Interviewer: The target is a DUF5018 domain-containing protein from Dysgonomonas: MKKLIYTIFILAGCILLNNCSTPDDDIDADLALNQADKITRFRVYKNINEFYDATISHDDTTIVLSLPANMGLDKLQPEVIVSENAKVSPSSGAIQSFITPPVIYKVVAQDGTHIREYKVTVNNNLN

The starting nanobody, numbered sequentially, is: EVQLVESGGGLVRAGGSLRLSCAASLRRLFWATAVIGWFRQDPGKEREFVAAILAILDITSYPDSVKGRFTISKDNARNAVYLQMNNLKPEDTAVYYCAVRLIESSLNGEYDYWGQGTQVTVSS

Predicted starting complex, target first:
């Protein structure tokens, strides 16, 4: 009896909320703000043909990137990819010095409230 | 799925300048992972590399033959890449092609998508 009442109410709500489950509901669901606040790529290009990807730990919020010994750490422009519709600071491609670790990269989720800070260490110890 | 359109070719006297444009049809995902290059070709010869830019960063590459005379640049708002060619010489006469290499999917650094080309003629 109560389950039937809930089923009828859900179906009636789906008809009314089906204005919301057509483009309106898809708009609300699509406009539901993403809470993800991760860095999914941290990459430094040596030149147009060569790049190095960091190891990313989401649990520790740490990023470690090893570069060849002949690359300086003073003016790097990391490519940083984040969760969908999240923002990162410093921004992707911004010139940064990694001589003094850690360098902090802050990700703010689309919802503006979920925040993750990564401690980034870049070294030039790669053979 | 990627379409490239070159424009800006033409006839110019030696010492003159031209600006080539390359417009790409796909903007967001491909643009972020793309190398856009310019190549040129005389009839019966292999294509010669002229310039390249990594679309997401301002990392560029030029051969010595054009370094200092040619400049590649990008306009992310228009999804366009430009080749500014200054101090043109008769040996710069060729068909100029825009090409795209997708970093993640390219084999051996080869360019996957090519434009139709635009003629550049430099008269003495």
């Amino acid at each position: 009896m109560k389950k039937l009442i809930y089923t009828i109410f859900i179906l009636a709500g789906c008809i009314l909320l089906n204005n919301c489950s057509t483009p309106d509901d898809d708009i609300d669901a699509d406009l539901a703000l993403n809470q993800a606040d991760k860095i999914t790529r941290f990459r430094v290009y040596k030149n147009i043909n060569e790049f190095y990807d960091a190891t990313i730990s989401h649990d520790d919020t740490t990023i470690v990137l090893s570069l060849p010994a002949n690359m300086g750490l003073d003016k790097l422009q990391p490519e940083v990819i984040v969760s969908e519709n999240a923002k990162v600071s410093p921004s992707s491609g911004a010139i940064q010095s990694f001589i003094t670790p850690p360098v902090i990269y802050k990700v703010v989720a689309q919802d503006g409230t979920h925040i993750r800070e990564y401690k980034v260490t870049v070294n030039n110890n790669l053979n | 799925e990627v379409q490239l359109v070159e424009s800006g070719g033409g006839l110019v006297r030696a010492g003159g300048s031209l600006r080539l444009s390359c417009a790409a049809s796909l903007r967001r995902l491909f643009w972020a992972t793309a190398v856009i290059g310019w190549f040129r070709q005389d009839p019966g010869k292999e294509r010669e590399f002229v310039a390249a830019i990594l679309a997401i960063l301002d990392i560029t590459s030029y051969p010595d033959s054009v370094k200092g005379r040619f400049t590649i640049s990008k306009d992310n708002a228009r999804n366009a890449v430009y080749l500014q060619m200054n101090n043109l010489k008769p040996e710069d006469t060729a068909v100029y092609y825009c090409a795209v290499r997708l970093i993640e999917s390219s084999l051996n650094g080869e360019y996957d998508y090519w434009g139709q080309g635009t003629q550049v003629t430099v008269s003495s």

Designer: All structures here are modeled, and the effects on binding are estimates that no experiment has tested.

Interviewer: What does p.Ala32Val + p.Thr33Ser do in CDR1?

Designer: It is predicted to bind better and becomes the template. The starting nanobody has no reliable placement, whereas Ser33 now hydrogen-bonds to the target's Arg41 and Glu79. A small hydroxyl group suits these charged strand residues. Val32 makes no lasting contact, but the trial cannot separate the two swaps.

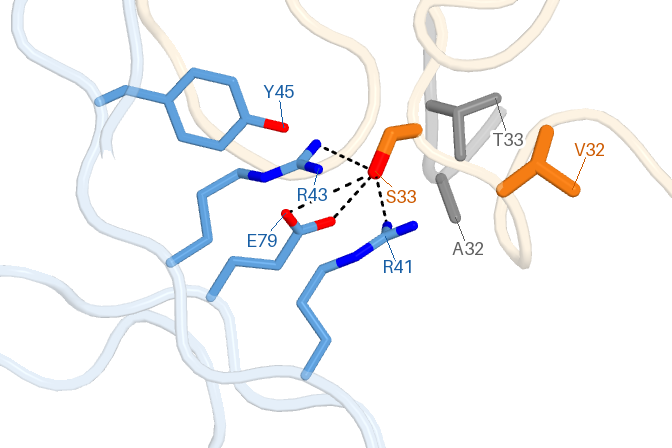
The p.Ala32Val + p.Thr33Ser site near Arg41, Arg43, Tyr45 and Glu79, with old side chains gray, new ones orange and target residues blue. Here and below, any dashes link polar atoms that lie close in one sampled model; the text goes by what most predictions agree on, which may be fewer bonds.

Interviewer: And p.Ser106Pro, in CDR3?

Designer: The calculation disfavors it. Ser106 has no persistent target contact, yet with proline the binding mode becomes uncertain. Proline may restrict the loop's backbone unhelpfully.

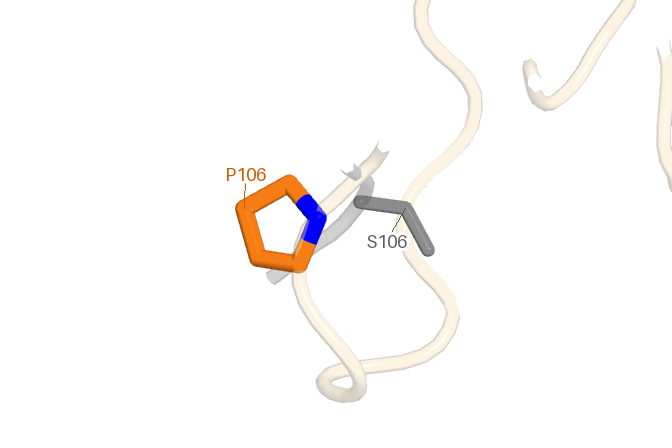
The p.Ser106Pro variant overlaid on the template's pose, with no target residue nearby.

Interviewer: How about p.Ala52Val + p.Leu54Ile in CDR2?

Designer: That pair is predicted to bind far worse. In the template, Ala52 grazes the target's Ile48 and Leu54 rests against its Tyr45; the variant has no dependable placement. Both new residues branch close to the backbone and might crowd this patch, though either could be responsible.

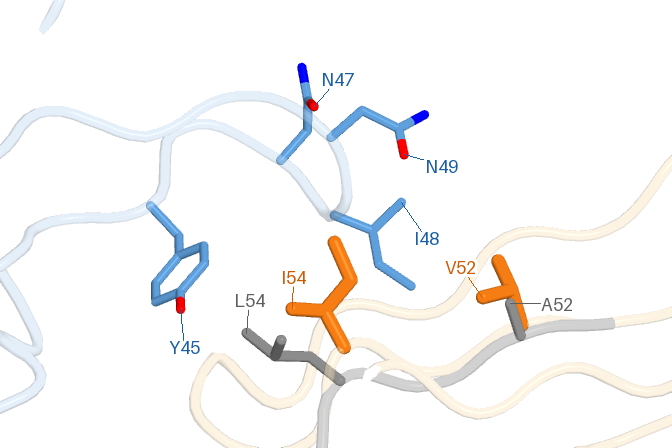
The p.Ala52Val + p.Leu54Ile variant overlaid on the template's pose, beside Tyr45, Asn47, Ile48 and Asn49.

Interviewer: What about p.Leu54Ser alone?

Designer: It is expected to reduce affinity sharply, and the model no longer settles on a pose. Small, polar serine probably cannot replace leucine's hydrophobic fit against the ring of the target's Tyr45.

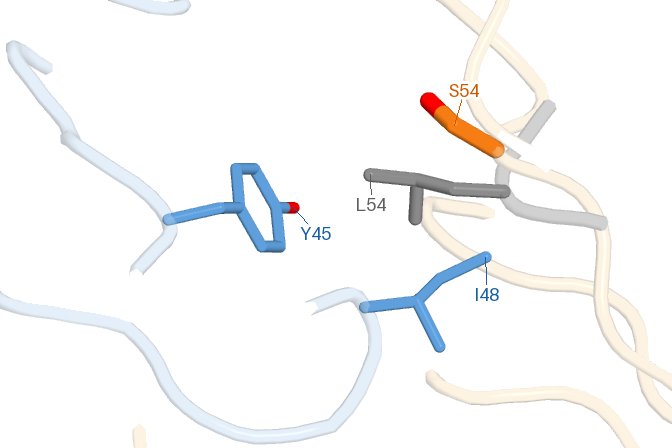
The p.Leu54Ser site with target Tyr45 and Ile48.

Interviewer: What comes of p.Leu57Phe + p.Ile103Phe?

Designer: They are strongly disfavored by the calculation. Leu57 in CDR2 and Ile103 in CDR3 both lean on the target's Tyr45, and Ile103 also meets its Phe51. With the phenylalanines, no clear pose emerges. One or both rigid rings may be too bulky.

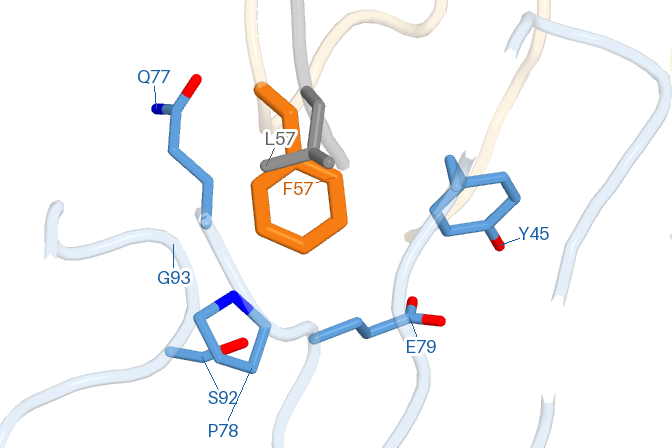
The p.Leu57Phe site among target Tyr45, Gln77, Pro78, Glu79, Ser92 and Gly93.

Interviewer: How does p.Arg101His fare?

Designer: It is predicted to bind much worse, with no trustworthy pose. Arg101 in CDR3 hydrogen-bonds to Asn49 in a target loop. Histidine can form hydrogen bonds too, but may lack the reach.

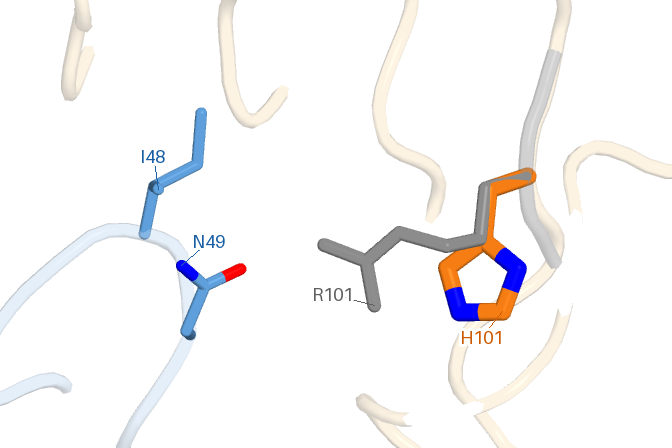
The p.Arg101His variant overlaid on the template's pose, near Ile48 and Asn49.

Interviewer: And the charge reversal p.Glu104Arg?

Designer: This is expected to reduce affinity. Glu104 in CDR3 lies against the target's Arg41 and forms salt bridges with it and Arg43. An arginine would face like charges, which plausibly explains why the pose becomes uncertain.

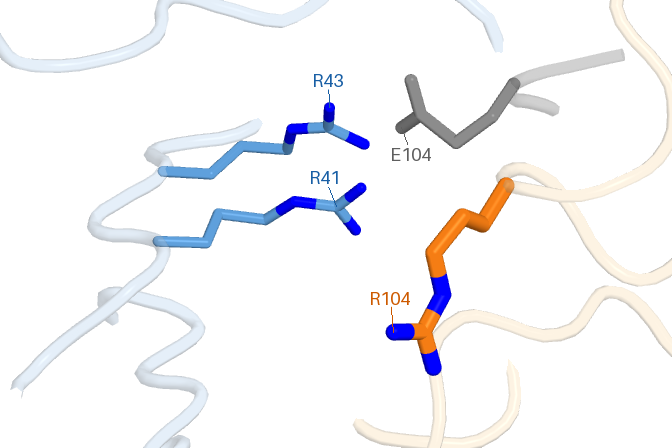
The p.Glu104Arg site with target Arg41 and Arg43.

Interviewer: What happens with p.Ile53Val + p.Arg101Ala?

Designer: The calculation heavily disfavors them and finds no convincing placement. Ile53 in CDR2 only brushes the target's Ile48, while alanine cannot reproduce Arg101's hydrogen bond to Asn49. That loss would fit the histidine result, though the valine may contribute.

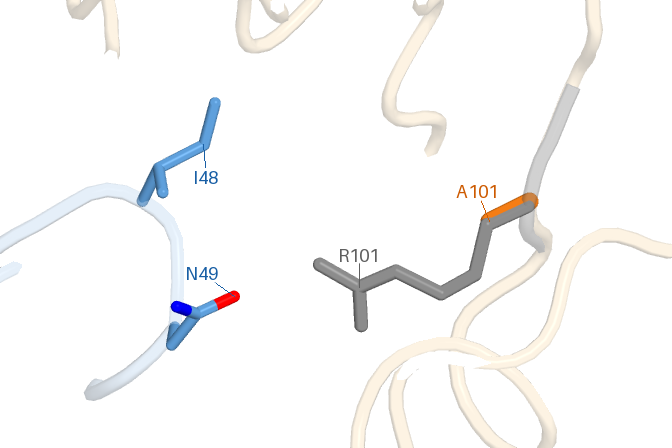
The p.Arg101Ala site overlaid on the template's pose, near Ile48 and Asn49.

Interviewer: Back in CDR1, what does p.Ser33Asn do?

Designer: It is predicted to bind worse, leaving the pose unresolved. Asparagine is polar too, but its larger amide may not fit where serine's hydroxyl bonds to the target's Arg41 and Glu79.

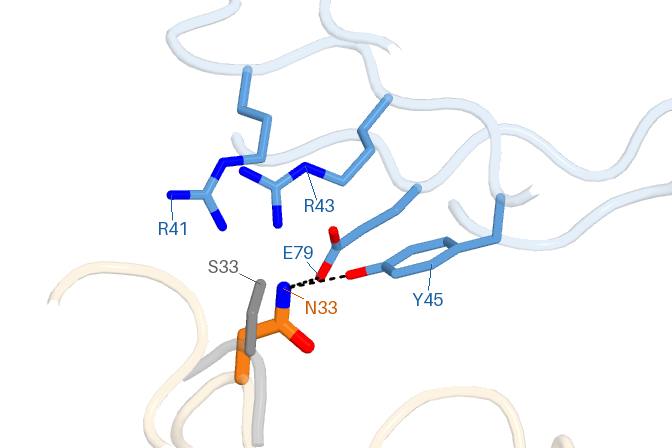
The p.Ser33Asn site with target Arg41, Arg43, Tyr45 and Glu79.

Interviewer: And p.Trp31Gly, in the same loop?

Designer: That swap is expected to enhance affinity greatly, and it joins the template. Trp31 has no consistent target contact. Gly31 just skims the target's Ile81, and the nanobody's Leu57 gains packing against the target's Gly93. Shedding the bulky ring, or freeing the backbone, may let the loops seat more closely.

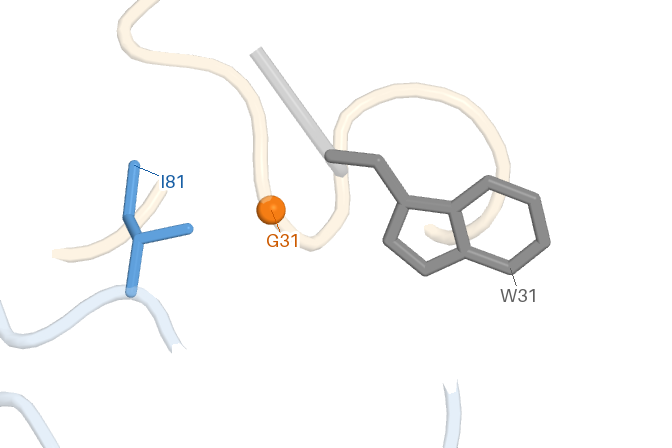
The p.Trp31Gly site with target Ile81.

Interviewer: What does p.Ser106Pro do on this template?

Designer: Here it is predicted to bind far worse. Neither residue holds a target contact, but Ser33 loses a hydrogen bond to the target's Arg43, Glu104 loses its salt bridge to that arginine, and Ser61 in CDR2 leaves the target's Ile48. An altered CDR3 backbone may disturb contacts some distance away.

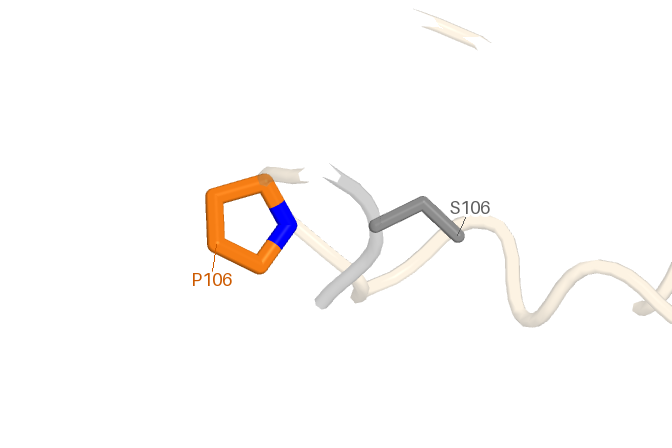
The p.Ser106Pro site, with the template overlaid on the variant's pose and no target residue nearby.

Interviewer: And p.Ser106Pro + p.Leu107Gly?

Designer: The pair is disfavored by the calculation. Neither position engages the target before or after, but the nanobody shifts. The backbones of Ile103 and Glu104 gain hydrogen bonds to the target's Arg43 and Arg41, respectively. Meanwhile Ile103 leaves the target's Phe51, and the side-chain links from Ser33 and Glu104 to Arg43 disappear. The new bonds apparently do not compensate.

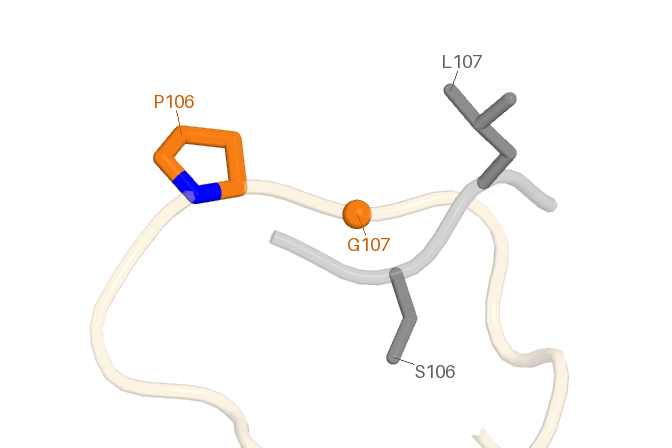
The p.Ser106Pro + p.Leu107Gly sites, with the template overlaid on the variant's pose and no target residue nearby.

Interviewer: What about p.Val35Ala + p.Ser105Arg?

Designer: This variant is predicted to bind better, so both swaps enter the template. Val35 in CDR1 presses against the target's Ile48, which the smaller alanine only grazes. Position 105 in CDR3 makes no sustained contact as serine or arginine. The contacts do not explain the gain, and neither swap can be credited alone.

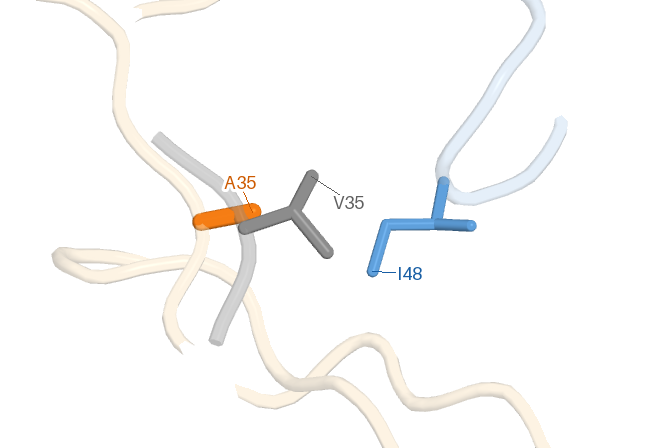
The p.Val35Ala site with target Ile48.

Interviewer: How does p.Ile59Leu + p.Ile103Leu compare?

Designer: It is predicted to bind about equally well, so the template stays. Leu59 in CDR2 keeps isoleucine's packing on the target's Tyr45, Asn47 and Ile48. Leu103 still meets Tyr45 and Phe51, adding a backbone hydrogen bond to Arg43. The nanobody's Ile56 trades the target's Ser92 for Glu79 and Ile81, and Leu57 also reaches Glu79. However, Ser33 loses its bond to Arg43, and Glu104 its packing on Arg41. The gains and losses seem to cancel.

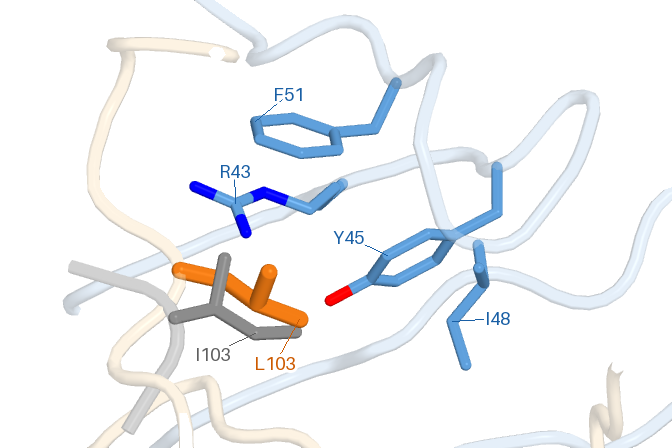
The p.Ile103Leu site with target Arg43, Tyr45, Ile48 and Phe51.

Interviewer: And p.Ser33Pro + p.Leu54Arg?

Designer: A large drop in affinity is expected, with no credible pose. Proline lacks the hydroxyl of Ser33, which bonds to the target's Arg41, Arg43 and Glu79. Arginine puts a charge where Leu54 nestles against the target's Tyr45 and Ile48. Either change could be enough.

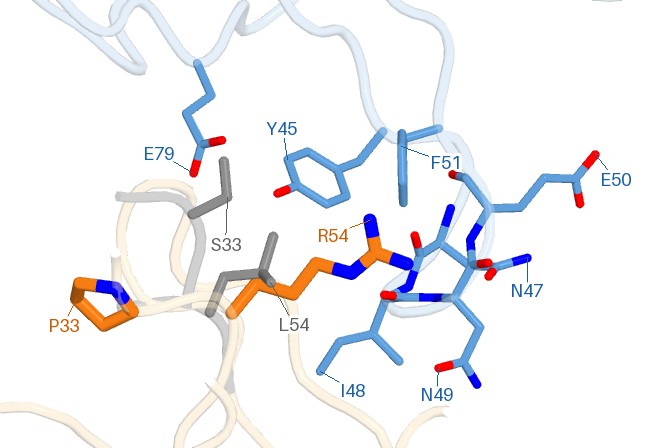
The p.Ser33Pro + p.Leu54Arg variant overlaid on the template's pose, near Tyr45, Asn47, Ile48, Asn49, Phe51 and Glu79.

Interviewer: Which design comes out best overall?

Designer: The template carrying p.Trp31Gly + p.Ala32Val + p.Thr33Ser + p.Val35Ala + p.Ser105Arg is predicted to bind far better than the start, with a confidently modeled interface. Its sequence is: EVQLVESGGGLVRAGGSLRLSCAASLRRLFGVSAAIGWFRQDPGKEREFVAAILAILDITSYPDSVKGRFTISKDNARNAVYLQMNNLKPEDTAVYYCAVRLIERSLNGEYDYWGQGTQVTVSS

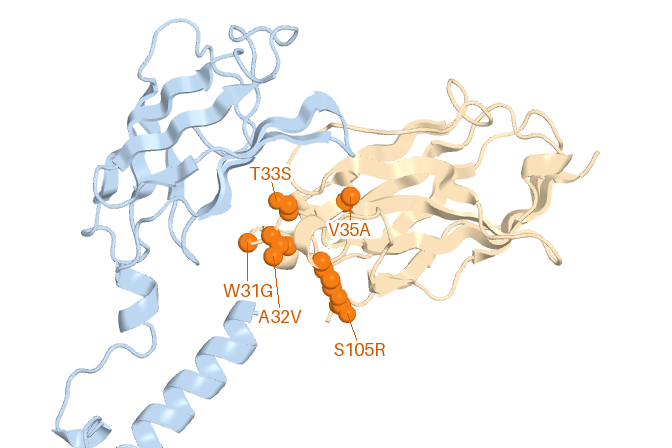
The final complex, with the target pale blue, the nanobody pale orange and side chains differing from the start as orange spheres.

Interviewer: So what does this target want from a binder?

Designer: The predictions favor aliphatic side chains around the target's Tyr45: the nanobody's Leu54, Leu57, Ile59 and Ile103, with leucines tolerated together at 59 and 103. These residues also reach the target's Asn47, Ile48, Phe51, Gln77 and Gly93, while the nanobody's Ile56 and Ser61 add contacts with Ser92 and Ile48.

On the polar side, the calculations prefer a small hydroxyl at nanobody position 33 for the target's Arg41, Arg43 and Glu79, an acid at 104 for those arginines, and a long hydrogen-bond donor at 101 for Asn49. Glycine is much preferred to tryptophan at 31.

The predictions argue against serine at 54, asparagine at 33, shorter residues at 101, a positive charge at 104 and paired phenylalanines at 57 and 103. They also disfavor proline at 106, even though that position makes no steady contact with the target.